# Shaping a minibinder for Leptospira hypoxanthine phosphoribosyltransferase

Our target is hypoxanthine phosphoribosyltransferase from Leptospira: MKNNTSNFNNIPFQTLFNEEMISSRVKELGLQIANDYQGKNPVFVCVLRGGIYFFSDLTKAVPIPIELDFIQAKSYVGMESSGNVELIKDLDSEISGRDILIVEDIVDTGRTLKFLISHILSKKPKSLEIASLLFKEGGEAVGYPIKYIGWNIGKEFVIGYGLDYDGKFRNLPGVFIYSEE

Our starting design is a 67-residue helical minibinder: MTEFEENIADFREMAEGMNADQLRKNLEYNEKLLAEKGPEYELAKEQIKIIKKRLRELAREEKRRRQ

Structure prediction before any mutation:
Amino acid sequence: MKNNTSNFNNIPFQTLFNEEMISSRVKELGLQIANDYQGKNPVFVCVLRGGIYFFSDLTKAVPIPIELDFIQAKSYVGMESSGNVELIKDLDSEISGRDILIVEDIVDTGRTLKFLISHILSKKPKSLEIASLLFKEGGEAVGYPIKYIGWNIGKEFVIGYGLDYDGKFRNLPGVFIYSEE
Amino acid sequence: MTEFEENIADFREMAEGMNADQLRKNLEYNEKLLAEKGPEYELAKEQIKIIKKRLRELAREEKRRRQ
Repeated sequence: MKNNTSNFNNIPFQTLFNEEMISSRVKELGLQIANDYQGKNPVFVCVLRGGIYFFSDLTKAVPIPIELDFIQAKSYVGMESSGNVELIKDLDSEISGRDILIVEDIVDTGRTLKFLISHILSKKPKSLEIASLLFKEGGEAVGYPIKYIGWNIGKEFVIGYGLDYDGKFRNLPGVFIYSEE
Repeated sequence: MTEFEENIADFREMAEGMNADQLRKNLEYNEKLLAEKGPEYELAKEQIKIIKKRLRELAREEKRRRQ
């Protein structure tokens, strides 16, 4: 049985979704999104940094005219308030009255996506939907429906395909379960 | 502040930015969560209250604009 961790000097990580599974799922999502957004000229917003791999593959799988933009936020390290998020890079485009699709790597209970949703809504787009490769157990706490989900997963800590541990492993060619054992 | 209270505060902020179509869509979503009686039941219950309040506020604003 093929083990993608062999490409990284015996990294002891179990493969959850390999390249072929991801490619196939992205194609399915891309066709669904193309059907839903036909004629709307939507703006797809990549949530940096983790979203870059999914975003790149997804946008190439959506065979209609689209525009691309990028946004980045981070939580304050060591902050007393859990509500403090800093916007690092904002959108370049005017999105008032536009149809917007946020593209995320994983939805969990984190504060960054909630901040970005509120920020984008404040600019008064015509519509806002979210696509995420992964939806983690408990992600309903975000409080905004996720229209396009690649896979639901449990509580596993995952890496690869943009997802990192301590800044590492984003470039693994699939999604792996991180374990320190 | 509890994680539940933080989630409700975050949702209140989101709801202030939503238009009527977005609020109606989110109402349907939360009503589905409520009907499923899953672990998000209590969160959906509070979010529905926030959504309905926002929809009433928008309706009052529209009525004032007509006067």

The site includes a target helix running from Arg111 through Lys114, Ile117 and Ser118 to Leu121, a loop and strand from Lys124 to Glu129, and the stretch from Gly138 to Pro145. Every structure and binding effect we discuss is predicted by computation rather than measured at the bench.

Each variant is built on the best design so far, which we call the parent sequence. Changes are always in the binder, and residues numbered above 67 always belong to the target.

## 1. Met14His and Glu40Phe

Met14, on the binder's first helix, rests against target Lys114 and Ile117. Glu40, in a loop, sits beside the similarly charged Glu140. Changing them to histidine and phenylalanine is predicted to impair binding severely. No reliable bound arrangement emerges. Polar histidine may suit Ile117 poorly, but we cannot separate the two changes.

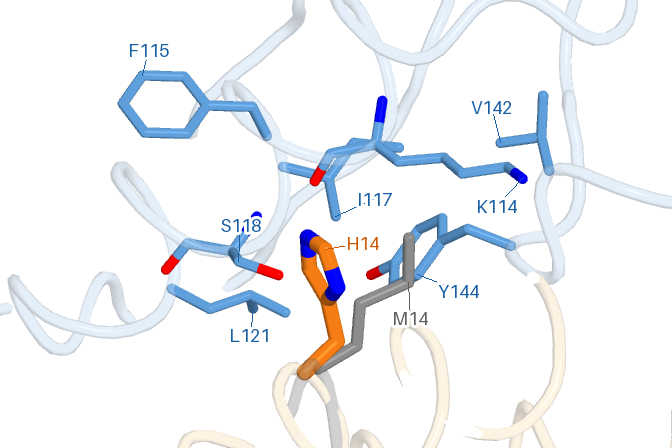
Met14His, overlaid on the parent's pose near target Lys114, Ile117 and Tyr144, with the old side chain gray, the new one orange and target residues blue. Dashes in these pictures mark polar contacts in a single prediction; only those that persist from model to model count as bonds in the text.

## 2. Asn7Tyr and Met14Thr

Asn7, also on the first helix, hydrogen-bonds to target Lys114. It becomes tyrosine, while Met14, against Lys114 and Ile117, becomes threonine. Predicted affinity is lower. Tyr7 lies against Lys114 and Ala141 without the hydrogen bond, and Thr14 only grazes the target helix, probably too short and polar to replace methionine.

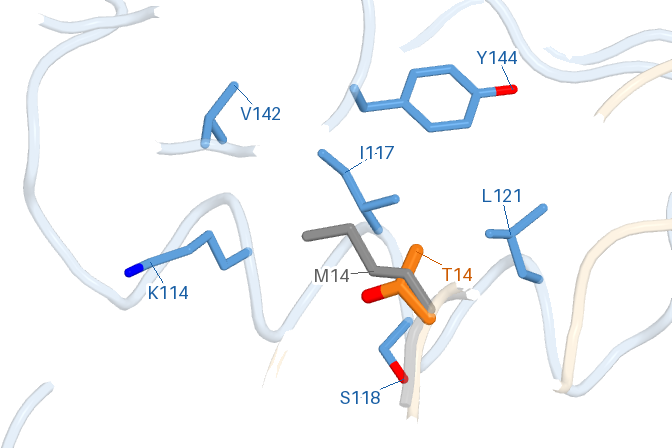
Met14Thr beside target Lys114, Ile117, Ser118 and Leu121.

## 3. Asn7Leu and Asn19Asp

Here two hydrogen-bonding residues change: Asn7, paired with target Lys114, and loop residue Asn19, paired with the Lys126 backbone. The predicted effect is negative. Leu7 touches Ala141, and Asp19 finds no lasting partner. Neither new side chain can donate a hydrogen bond, which may account for the loss.

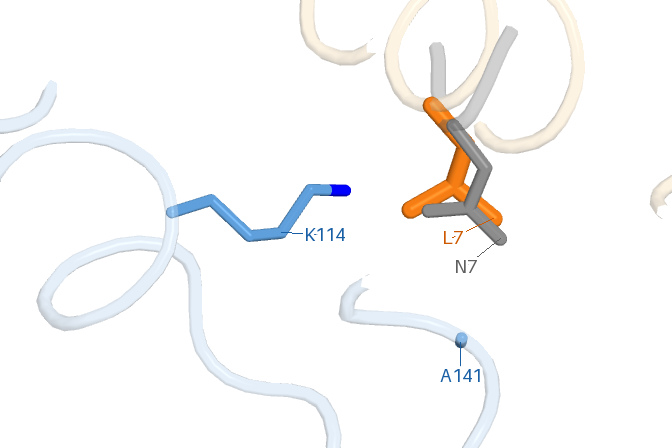
Asn7Leu with target Lys114 and Ala141.

## 4. Asn7Tyr and Gly17Met

Tyrosine again replaces Asn7, the partner of target Lys114. Further along the helix, Gly17, which scarcely reaches Leu121 and Lys124, becomes methionine. This pair is predicted to diminish binding. Tyr7 meets Lys114 and Ala141, and Met17 meets Leu121 and Ser122, but binder Met18 loses Leu121. The new packing seems to displace old packing without repaying the lost bond to Lys114.

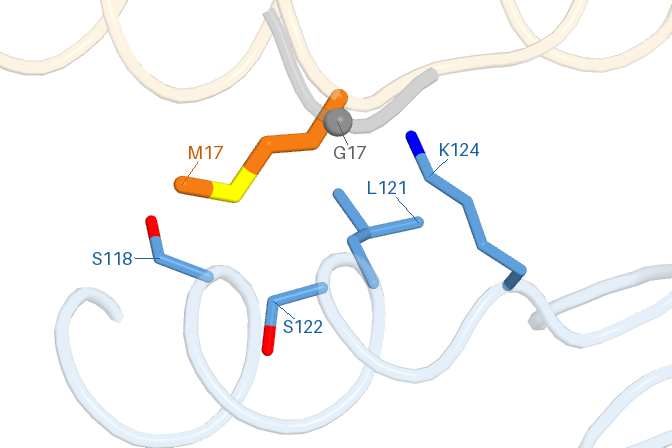
Gly17Met near target Leu121, Ser122 and Lys124.

## 5. Met14Phe and Lys25Phe

Phenylalanine now replaces both Met14, against target Lys114 and Ile117, and second-helix Lys25, which forms a salt bridge with Glu129. Predicted affinity is far lower. The binder cannot be placed with confidence, so we have no contacts to read. A rigid ring at 14, the missing charge at 25, or both could be responsible.

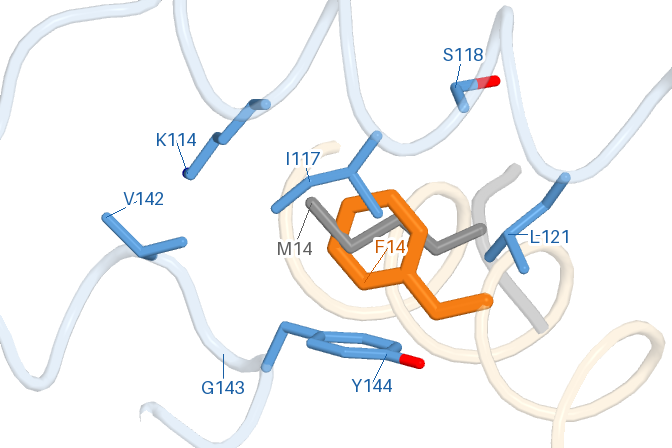
Met14Phe among target Lys114, Ile117, Leu121 and Tyr144.

## 6. Asn26Phe and Gln47Tyr

Asn26, on the second helix, lies against target Tyr144 and Pro145, while Gln47, on the third, brushes Gly143. Making both aromatic is predicted to impair binding. Phe26 keeps the same neighbors, and Tyr47 touches Gly143 and hydrogen-bonds to the Ala141 backbone. The cost may lie elsewhere, since binder Met18 loses Leu121 and Asn19 loses its bond to Lys126.

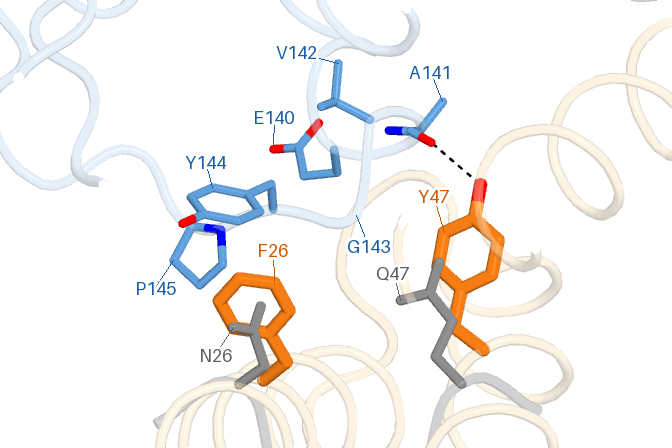
Asn26Phe and Gln47Tyr along target residues Glu140 to Pro145.

## 7. Met14Ile and Glu40Phe

Isoleucine takes the place of Met14 against target Lys114 and Ile117, and phenylalanine replaces Glu40 beside Glu140. This variant is predicted to improve binding, and it becomes the parent sequence.

Ile14 keeps both contacts and adds Ser118, while Phe40 covers Gly138, Glu140 and Ala141. Trading charge repulsion for a broad packing surface plausibly helps. Notice that variant 1 also has Phe40 and differs only in carrying histidine at 14, so the predictions strongly prefer isoleucine to histidine there.

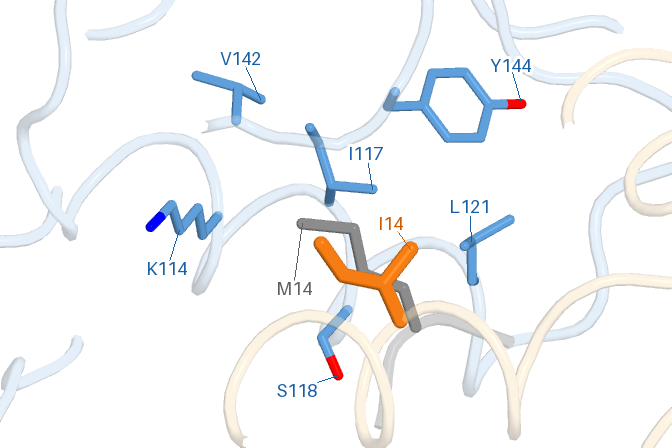
Met14Ile beside target Lys114, Ile117 and Ser118.

## 8. Glu16Trp and Gly17Trp

At the end of the first helix, Glu16 skims target Lys124, and Gly17 skims Leu121 and Lys124. With tryptophan at both, predicted affinity is essentially unchanged, and the parent sequence stays. Trp16 makes no stable contact. Trp17 reaches Ser118, Leu121 and Ser122, while binder Ile14 loses Ser118. Extra bulk here apparently buys little.

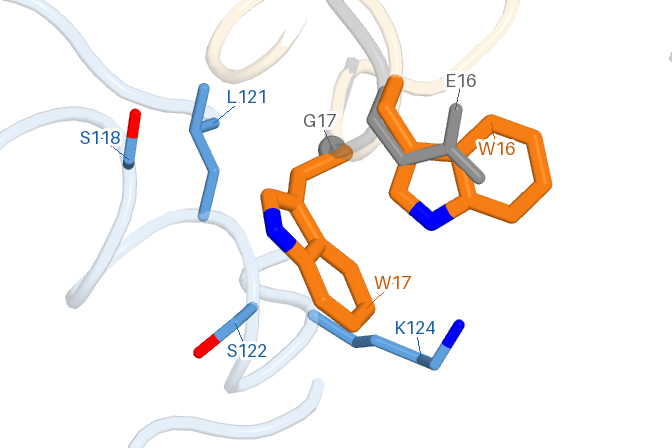
Glu16Trp and Gly17Trp near target Ser118, Leu121, Ser122 and Lys124.

## 9. Asn7Ile and Ile14Val

Asn7, hydrogen-bonded to target Lys114, becomes isoleucine. Ile14, touching Lys114, Ile117 and Ser118, shrinks by one carbon to valine. The predicted effect is strongly negative, and no convincing complex appears. Perhaps removing a polar bond while shortening a nonpolar contact leaves the first helix too little grip.

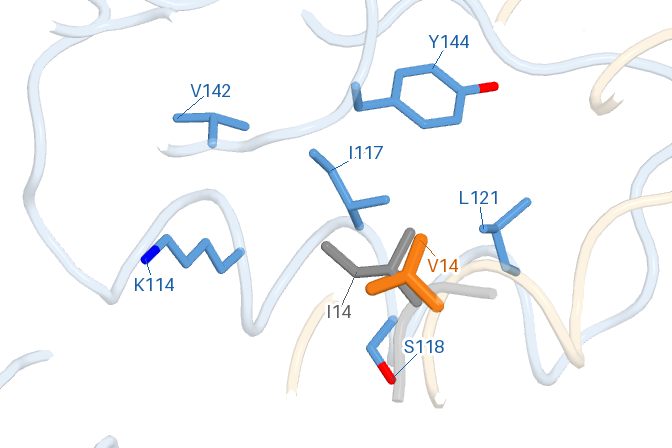
Ile14Val with target Lys114, Ile117, Ser118 and Tyr144.

## 10. Ile14Tyr and Leu33Trp

Now Ile14, against target Lys114, Ile117 and Ser118, grows to tyrosine, and second-helix Leu33, against Glu140, grows to tryptophan. Together they are predicted to diminish binding greatly. Yet Tyr14 adds Leu121, Gly143, Tyr144 and a hydrogen bond to the Val142 backbone, and Trp33 keeps Glu140. The contacts do not explain this result, although crowding by the rings is a possibility.

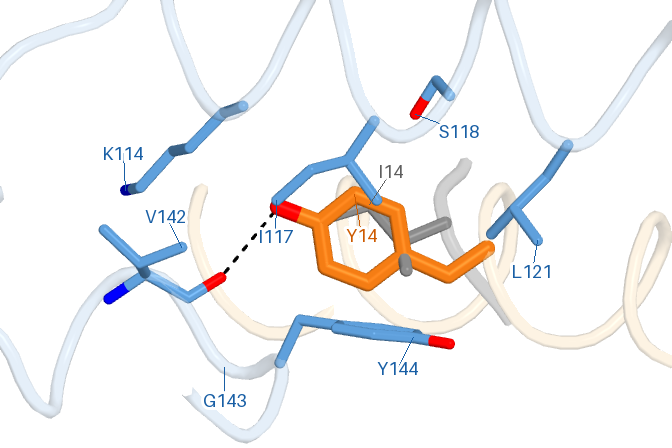
Ile14Tyr among target Lys114, Ile117, Val142 and Tyr144.

## 11. Ile14Met and Gln47Arg

Ile14, on target Lys114, Ile117 and Ser118, returns to methionine, and Gln47, only lightly touching Gly143, becomes arginine. Predicted affinity is higher, so both changes join Phe40 in the parent sequence.

Met14 spans Lys114, Ile117 and Tyr144, and Arg47 hydrogen-bonds to the backbones of Glu140 and Ala141. Binder Met18 regains Leu121, and Asn7 switches its bond from Lys114 to the Ala141 backbone. Arginine's long reach and hydrogen-bond donors probably suit the carbonyls here, though flexible methionine may share the credit.

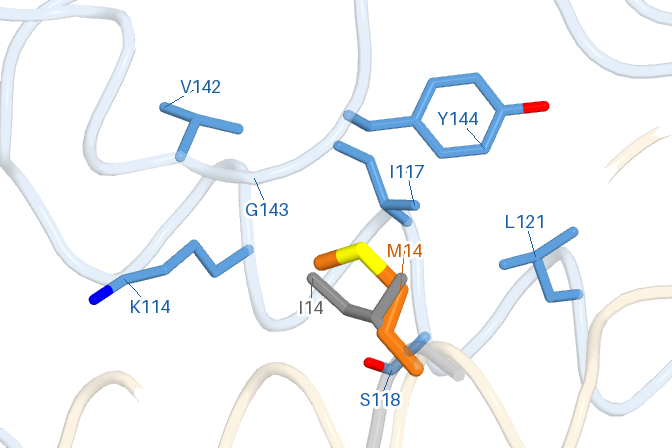
Ile14Met beside target Lys114, Ile117 and Tyr144.

## 12. Met14Val and Phe40Ser

Valine replaces Met14, which contacts target Lys114, Ile117 and Tyr144, and serine replaces Phe40, which covers Gly138, Glu140 and Ala141. We see a much lower predicted affinity. Val14 reaches only Ser118, and Ser40 hardly meets Glu140. The likely cause is lost packing at two separate patches.

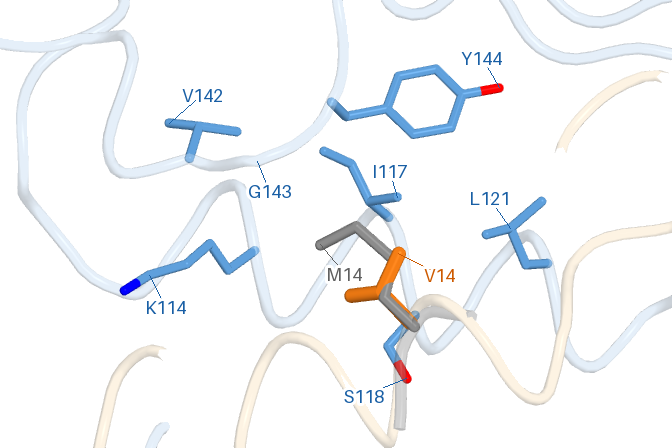
Met14Val near target Lys114, Ile117, Ser118 and Tyr144.

## 13. Gln22Ile and Asn30Gln

On the second helix, Gln22 sits loosely near target Leu121, Tyr144 and the run from Pro125 to Leu128, while Asn30 has no regular partner. Changing them to isoleucine and glutamine is predicted to boost binding, and both enter the parent sequence.

Ile22 settles against Ser127 and Tyr144, and Gln30 hydrogen-bonds to the Gly143 backbone. Binder Asn26 now bonds to that backbone too, and Tyr29 gains Tyr144. A nonpolar group beside the target's ring and an extra carbon of reach at 30 may both contribute.

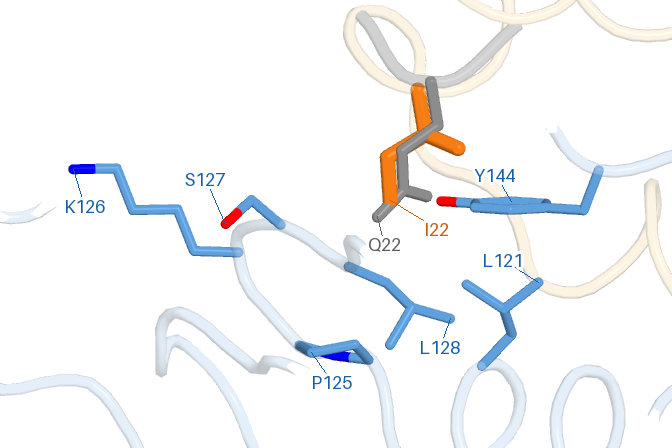
Gln22Ile with target Leu121, Ser127 and Tyr144.

## 14. Glu6Arg and Asp10Glu

On the first helix, Glu6 forms a salt bridge with target Arg111, and Asp10 pairs with both Arg111 and Lys114. One reverses its charge and the other lengthens. The predicted effect is about neutral, and neither change is kept. Glu10 preserves both bridges, while Arg6 lies against Arg111 despite their like charges. This suggests that the bridge from position 6 contributes little.

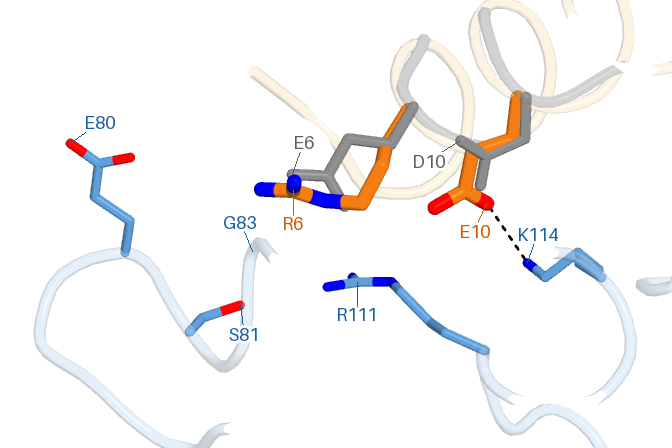
Glu6Arg and Asp10Glu near target Glu80, Arg111 and Lys114.

## 15. Gln30Met and Phe40Ile

Gln30, bonded to the target's Gly143 backbone, becomes methionine, and Phe40, over Gly138, Glu140 and Ala141, becomes isoleucine. These changes are predicted to impair binding. Met30 touches Gly143 without a hydrogen bond, binder Asn26 loses its bond there too, and Ile40 retains only Glu140. Both the missing bonds and the smaller footprint may matter.

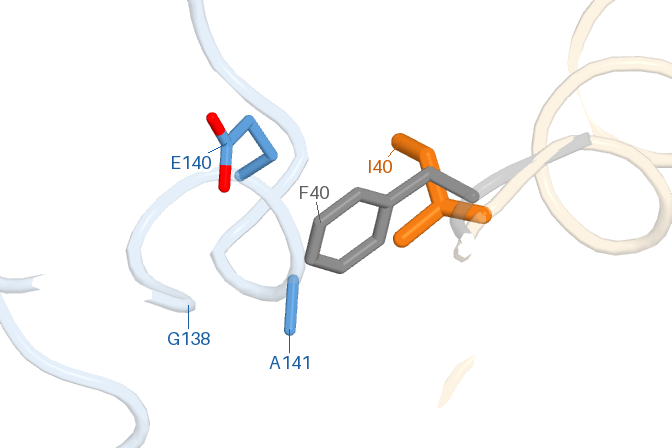
Phe40Ile beside target Gly138, Glu140 and Ala141.

## What this target wants

The best design is variant 13, which carries Gln22Ile, Asn30Gln, Glu40Phe and Gln47Arg. Its predicted affinity is far higher than the starting design's, and its interface is modelled with confidence.

Here is its sequence: MTEFEENIADFREMAEGMNADILRKNLEYQEKLLAEKGPFYELAKERIKIIKKRLRELAREEKRRRQ

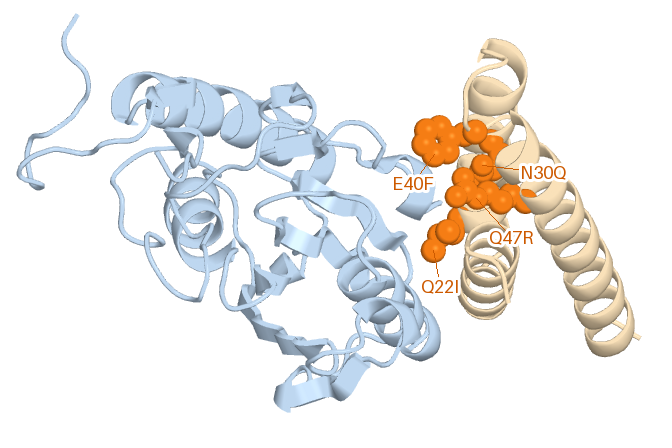
The whole final complex, with the target pale blue, the binder pale orange and side chains that differ from the start as orange spheres.

Because the changes come in pairs, our lessons about single positions are mostly inferences. The predictions favor nonpolar packing around target Ile117, Leu121 and Tyr144, supplied by methionine or isoleucine at binder position 14, together with Met18, Ile22 and Tyr29. At position 40, they favor a phenylalanine ring across Gly138, Glu140 and Ala141.

They also favor side chains that donate hydrogen bonds to the target's backbone: Asn7 to Ala141, Asn19 to Pro125 and Lys126, Asn26 and Gln30 to Gly143, and Arg47 to Glu140 and Ala141. Either acidic residue at 10 can pair with Arg111 and Lys114.

The predictions disfavor variants with short or ring-bearing residues at 14, smaller replacements for Phe40, or hydrophobic and aromatic substitutes for the amides at 7, 26 and 30. Added bulk at 16 and 17 brings no predicted gain, a reminder that touching more of the target does not by itself make a better design.